Engineer: The surface our binder covers is a mostly helical face, plus the N-terminal tail, of UPF0147 protein APE_2336a from Aeropyrum pernix. The design is an 87-residue minibinder.

Target sequence: MAMNLPADNEGKIKLAMSILVTIINDTGVPRNIRRAAANALTHLRDPRLSPAVRAANAISALEEVSQDPNMPFYARTRIWQVITILETVRD

Starting binder sequence: SLSRREQRAKRRKAKKVLEKVKKELDKQGDGLDPKVAKYGVRMALKSPGKQQDEAIRGLIELLEDFAKEDPEIAKLVEQLEELLKEQ

The two are predicted to dock like this:
């Protein structure tokens, strides 16, 4: 389903978090990938960091699993969506 | 299974097709869907061996809606599907 990219950083972060929650809650996704998504979500929620730093840390967590061959196809494209959104977050 | 020479030819062909996909996606504007698909192209271009096949599978699914409206993308999807058969 096509998604519009929000114009502001907090909208972008909220959209990324909503996608991550779908991965975290999906028991069809391997545990290590769900853990990476949860770690990324934790970074996005850190109120002491700027939006761009939160996004960069979340991307790093997701990139650790981005080439896992056991990732279901639909989880892979959701992670790509999250990374693509977060790459547009700028301070 | 493919010989070493055949694997190199497959990778060169995959690179050419993926670069054409990127060019067609650049024409689709700056919305989120073409951006995500272009990220998929980047992943496929940098991924080795079996990881490339999985990235190409993900890319094909992202390209489905584009292929409905763009005959060049539809042709490129067929080429990617054929490359996936050349295990």
């Amino acid at each position: 389903m096509a998604m519009n990219l929000p114009a502001d950083n907090e909208g972008k972060i909220k959209l990324a978090m909503s996608i991550l929650v779908t991965i975290i809650n999906d028991t069809g996704v391997p545990r290590n990938i769900r853990r990476a998504a949860a770690n990324a979500l934790t970074h996005l929620r850190d109120p002491r960091l700027s939006p761009a730093v939160r996004a960069a840390n979340a991307i790093s967590a997701l990139e650790e699993v981005s080439q896992d061959p056991n990732m279901p196809f639909y989880a892979r494209t959701r992670i790509w969506q999250v990374i693509t959104i977060l790459e547009t977050v700028r301070d | 299974s493919l010989s070493r020479r055949e694997q190199r030819a497959k990778r060169r062909k995959a690179k050419k097709v993926l670069e054409k996909v990127k060019k067609e996606l650049d024409k689709q504007g700056d919305g989120l869907d073409p951006k995500v698909a272009k990220y998929g192209v980047r992943m496929a271009l940098k991924s080795p061996g079996k990881q490339q096949d999985e990235a190409i599978r993900g890319l094909i699914e992202l390209l489905e809606d584009f292929a409905k409206e763009d005959p060049e993308i539809a042709k490129l999807v067929e080429q990617l599907e054929e490359l996936l058969k050349e295990q």

How do they meet?

Analyst: The structures, and the binding effects judged from them, are all computed rather than measured. The binder's second and third helices surround target W80 with V36, Y39, M43, A55 and L62. Binder L32 reaches the target's tail, and binder R42 forms a salt bridge with target E87.

Engineer: Each candidate mutates the running best, initially the starting binder. Which binds more tightly, that or the S47A variant?

Analyst: Neither; they are predicted to be equivalent. Serine and alanine in this loop both just graze target Q67, so the hydroxyl appears dispensable. The running best stands unless a candidate beats it.

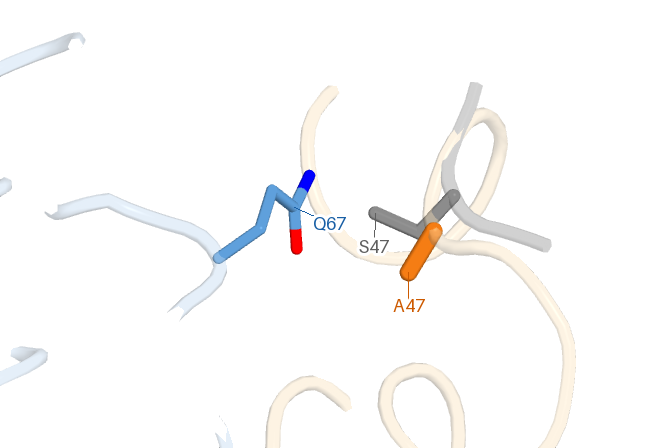
S47A beside target Q67, with the old side chain gray, the new one orange and the target's residues blue. Throughout, dashed lines are the polar contacts of just the one model drawn; the text follows the consensus of the predictions, so the two can differ.

Engineer: Could L32F cost the binder some grip?

Analyst: No, the predicted grip stays as before. Phenylalanine on the second helix lies against target M3, L5, T84 and I85, just as leucine does. This largely nonpolar patch seems to accept either, and leucine stays.

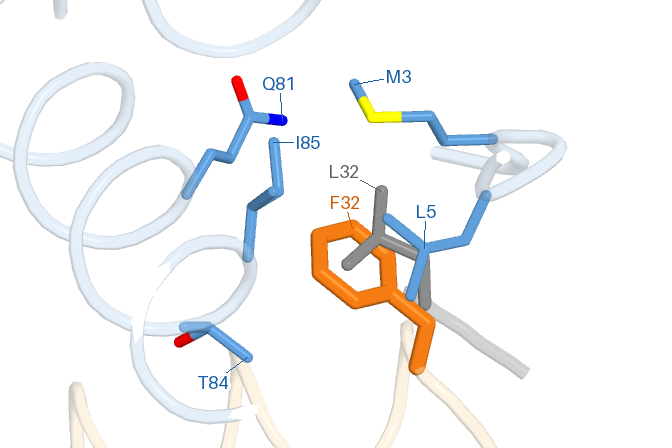
L32F among target M3, L5, Q81, T84 and I85.

Engineer: Does L32Y cost us anything?

Analyst: Yes, predicted binding drops. Tyrosine keeps leucine's partners and adds a hydrogen bond to the backbone of target Q81. Since phenylalanine is tolerated, burying the hydroxyl may cost more than that bond repays.

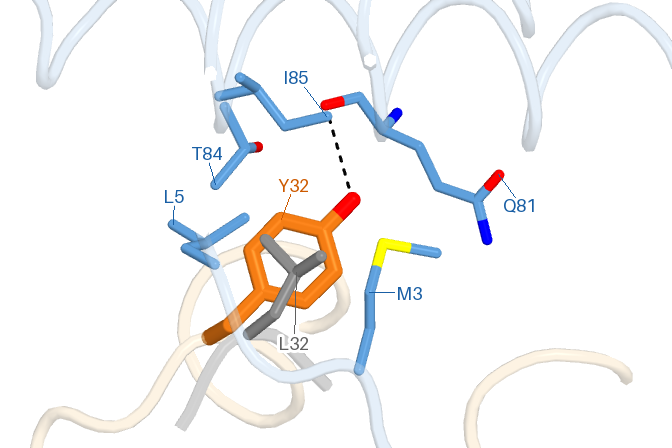
L32Y among target M3, L5, Q81, T84 and I85.

Engineer: Gain, loss or no change from V36E+A55M?

Analyst: A large predicted loss. Originally, valine rests against target W80, Q81 and T84, and alanine against W80. The candidate cannot be placed reliably on the target, so its contacts are unknown. Burying a charge in valine's place is a plausible problem, but this pair alone cannot assign blame.

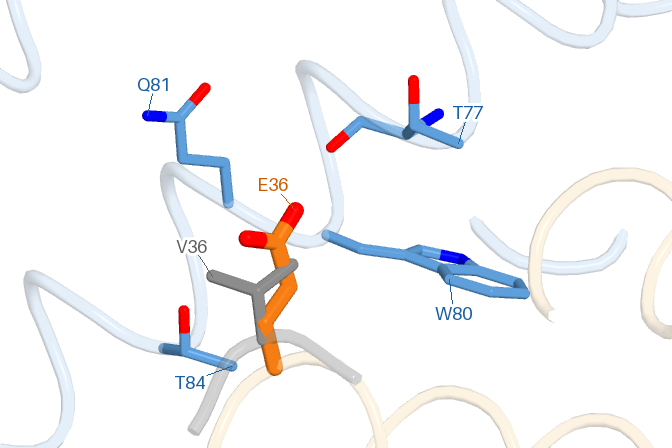
V36E with target T77, W80, Q81 and T84.

Engineer: Compare A55M alone with the running best: which binds more tightly?

Analyst: The A55M variant, by prediction, and it becomes the running best. Where alanine on the third helix meets only target W80, methionine also reaches Q67 and R76, probably filling spare room with its flexible chain. That points to V36E as the cause of the previous loss.

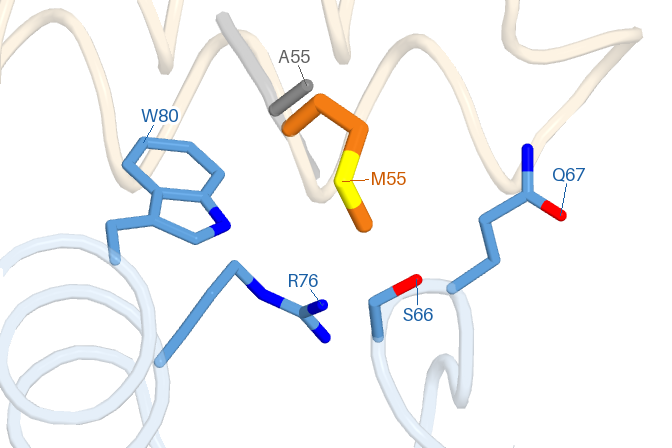
A55M with target S66, Q67, R76 and W80.

Engineer: Could D33W+E54Q loosen the grip?

Analyst: Yes, the modelled grip loosens. Tryptophan extends aspartate's contact with target A2 to M1 and Q81, and hydrogen bonds to the A2 backbone, but binder L32 loses target M3. Glutamine at 54 gives up target P69 and hardly reaches R76. Either mutation could be responsible, and neither is kept.

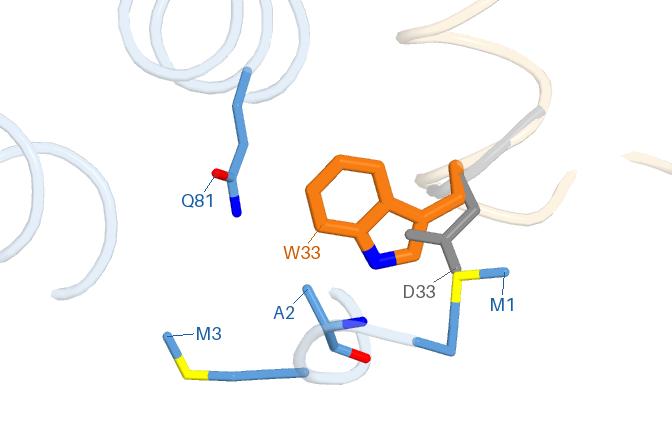
D33W with target M1, A2, M3 and Q81.

Engineer: Does G58S cost any binding?

Analyst: No cost; predicted binding holds. Glycine on the third helix only skims target T77 and W80, whereas serine meets F73, R76 and W80 and hydrogen bonds to the F73 backbone. Binder R42 loses its salt bridge, perhaps offsetting that. The running best is unchanged.

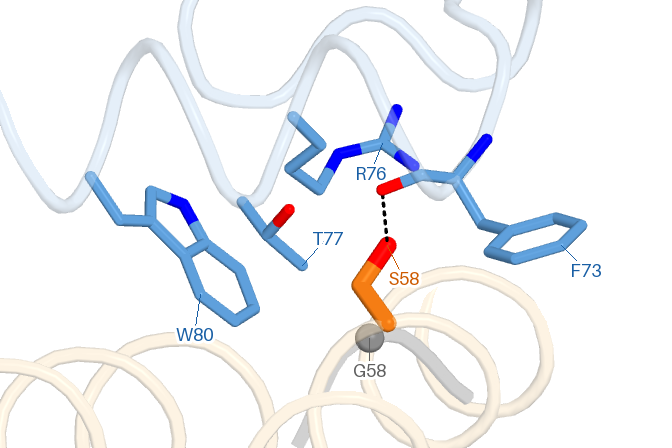
G58S with target F73, R76, T77 and W80.

Engineer: Is K35Y+M55Y a gain, a loss or neither?

Analyst: A large computed loss. Binder position 35 scarcely meets target T84 either way. Tyrosine at 55 hydrogen bonds to target S66 and Q67 but drops methionine's contact with R76, while binder L32 loses target L5 and I85. The rigid ring may shift the binder, though its effect is not isolated.

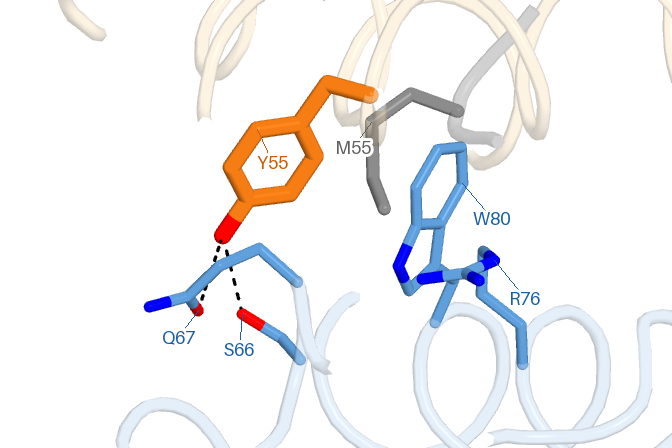
M55Y with target S66, Q67, R76 and W80.

Engineer: Which holds tighter, K35Q+S47V or the running best?

Analyst: Neither; the predictions look equivalent. Binder position 35 still only brushes target T84. In this background, binder S47 hydrogen bonds to target Q67, and valine replaces that bond with packing, apparently an even trade.

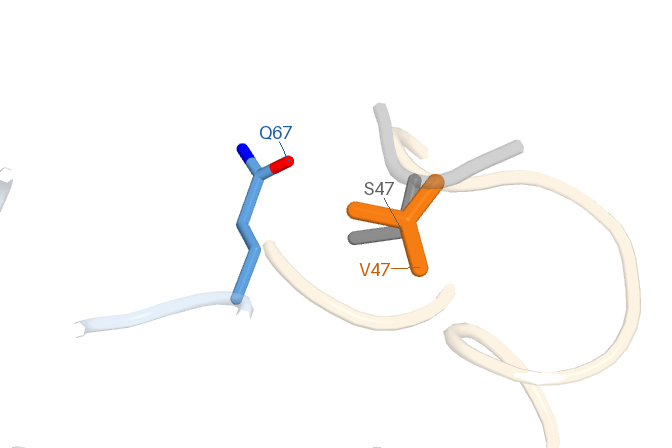
S47V beside target Q67.

Engineer: Could E24Q weaken the hold?

Analyst: No, it is expected to stay as before. Neither side chain at this first-helix position keeps in contact with the target, which probably explains why removing the charge matters little.

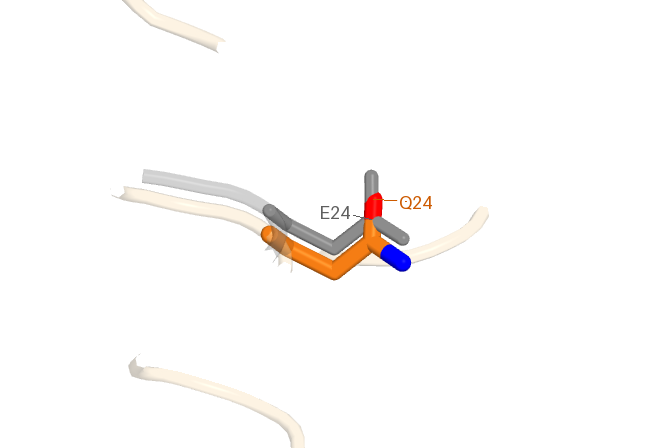
E24Q, with no target residue near enough to draw.

Engineer: Do we pay anything for Q51H?

Analyst: No, modelled binding holds. Glutamine just grazes target Q67, while histidine settles against P69. Elsewhere, binder L32 exchanges target M3 and L5 for M1, and the rearrangement brings no net advantage.

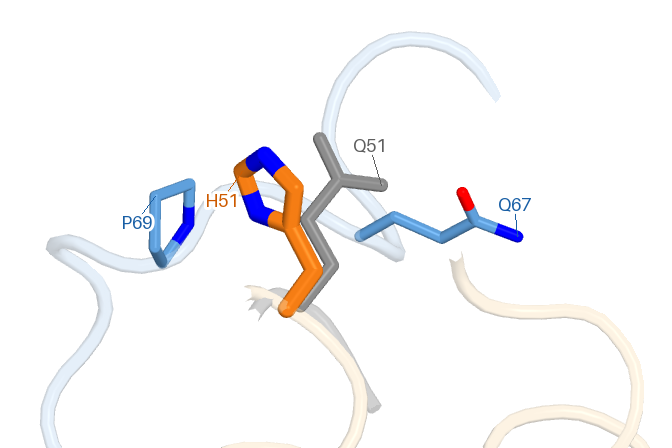
Q51H with target Q67 and P69.

Engineer: Gain, loss or no change from L32F+G58S?

Analyst: A slight predicted gain, so both join A55M in the running best. Phenylalanine keeps leucine's current partners, target M3, L5 and I85, and adds Q81 and T84. Unlike glycine, serine fits against target F73, R76 and W80, hydrogen bonding to R76 and the F73 backbone. Each is neutral separately, L32F in the starting design, so small benefits may be adding up.

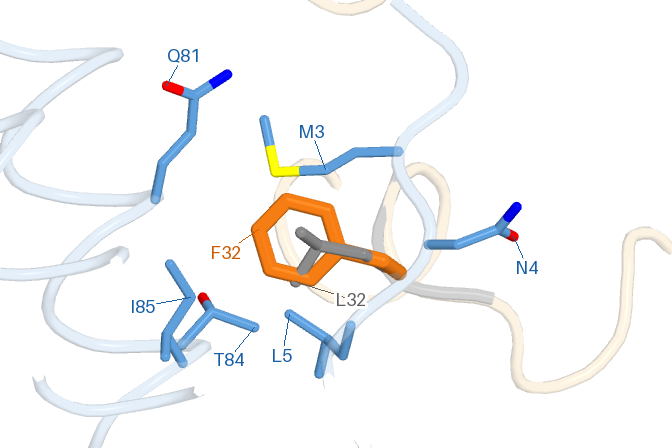
L32F among target M3, N4, L5, Q81, T84 and I85.

Engineer: Compare R11K+R57K with that running best: which binds more tightly?

Analyst: Neither, according to the predictions. Binder position 11 has no lasting target contact, and lysine at 57 loses only arginine's faint touch on target F73. Both mutations preserve the positive charge.

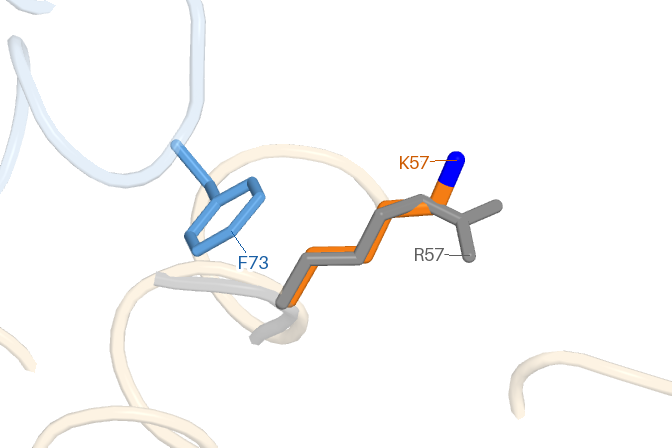
R57K near target F73.

Engineer: Could M43R cost some grip?

Analyst: No, the computed grip is about the same. Methionine on the second helix meets target S66, Q67 and W80. Arginine retains only W80, suggesting that the other contacts contribute little.

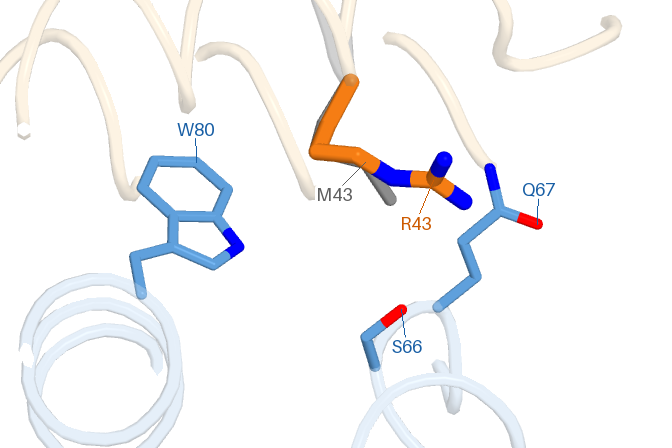
M43R with target S66, Q67 and W80.

Engineer: Does R11K alone cost us anything?

Analyst: No, binding is predicted to hold. Neither arginine nor lysine steadily reaches the target from this spot on the first helix, and the contact shifts elsewhere have no evident effect.

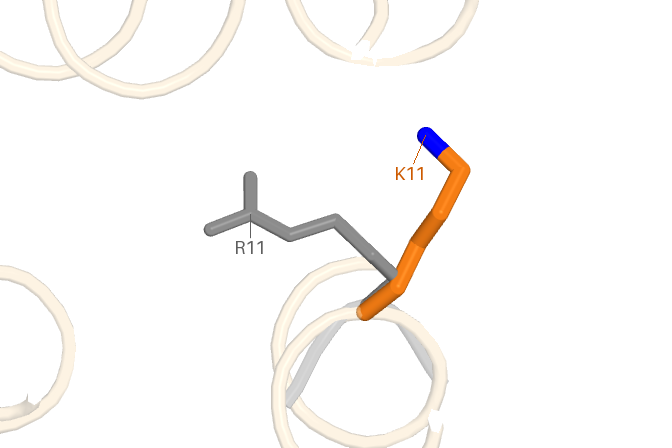
R11K, with no target residue close enough to show.

Engineer: Gain, loss or no change from D33L?

Analyst: No predicted change. Aspartate skims target M1, A2 and M3, while leucine rests on M1. The tip of that tail may be too mobile to reward extra packing.

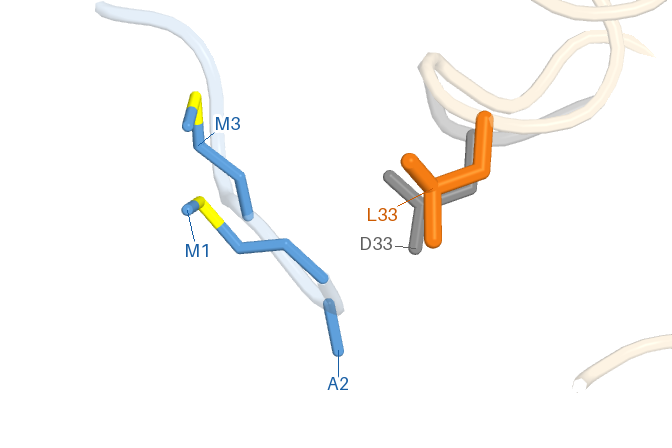
D33L with target M1, A2 and M3.

Engineer: Which binds more tightly, K22R+E61Q or the running best?

Analyst: They are modelled as equivalent. Binder position 22 stays off the interface. At 61, on the third helix, glutamate meets target F73, and glutamine adds Y74 and T77. Wider contact by a polar side chain seems insufficient here.

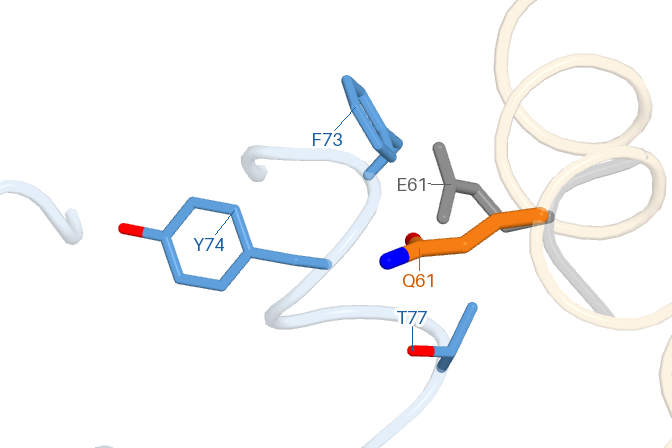
E61Q with target F73, Y74 and T77.

Engineer: Could R57K+E61L cost the binder some grip?

Analyst: No, the predicted grip tightens, and both are kept. Lysine now lies against target F73, which arginine only brushes. Leucine extends glutamate's contact with target F73 to Y74 and T77. Glutamine reaches these too, so nonpolar packing against the aromatic rings may be the difference. R57K is neutral alongside R11K, but could still contribute in this pairing.

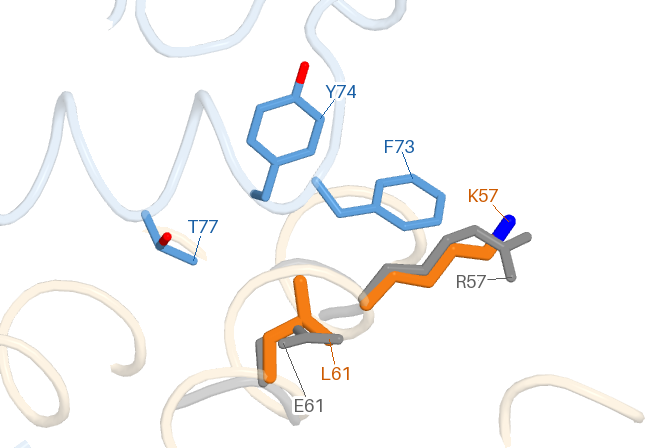
E61L and R57K with target F73, Y74 and T77.

Engineer: Which design is best overall?

Analyst: The one carrying L32F+A55M+R57K+G58S+E61L. It is predicted to bind far better than the start, with a confidently modelled interface.

Final binder sequence: SLSRREQRAKRRKAKKVLEKVKKELDKQGDGFDPKVAKYGVRMALKSPGKQQDEMIKSLILLLEDFAKEDPEIAKLVEQLEELLKEQ

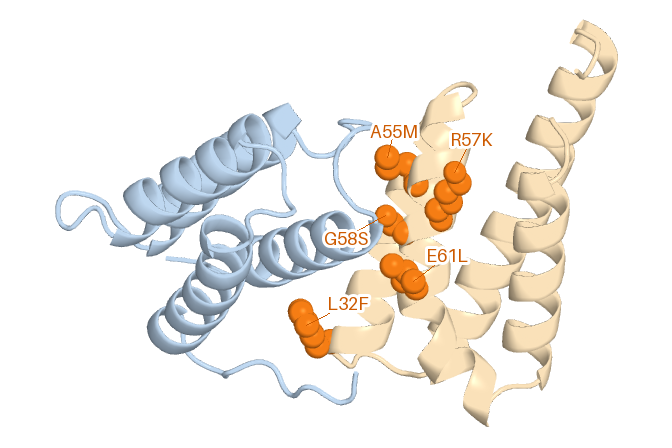
The final complex, with the target pale blue, the binder pale orange and side chains that differ from the start as orange spheres.

Engineer: What does this target want from a binder?

Analyst: The predictions favor mostly nonpolar coverage from the second and third helices. Binder V36, Y39, M43 and L62 surround target W80, and binder R42 pairs with target E87, though no candidate varies 39, 42 or 62, and 43 tolerates arginine. Binder position 55 benefits from a flexible methionine reaching target Q67 and R76. Leucine at 61 with lysine at 57 suits the patch around target F73 and Y74. Phenylalanine at 32 and a small, hydrogen-bonding serine at 58 together help slightly.

The predictions argue against glutamate at 36, tyrosine at 32, and the pairs D33W+E54Q and K35Y+M55Y. Conservative mutations on the first helix and substitutions at loop position 47 offer little. Extra hydrogen bonds alone are a poor guide, since several candidates gain them and are still predicted to bind more weakly.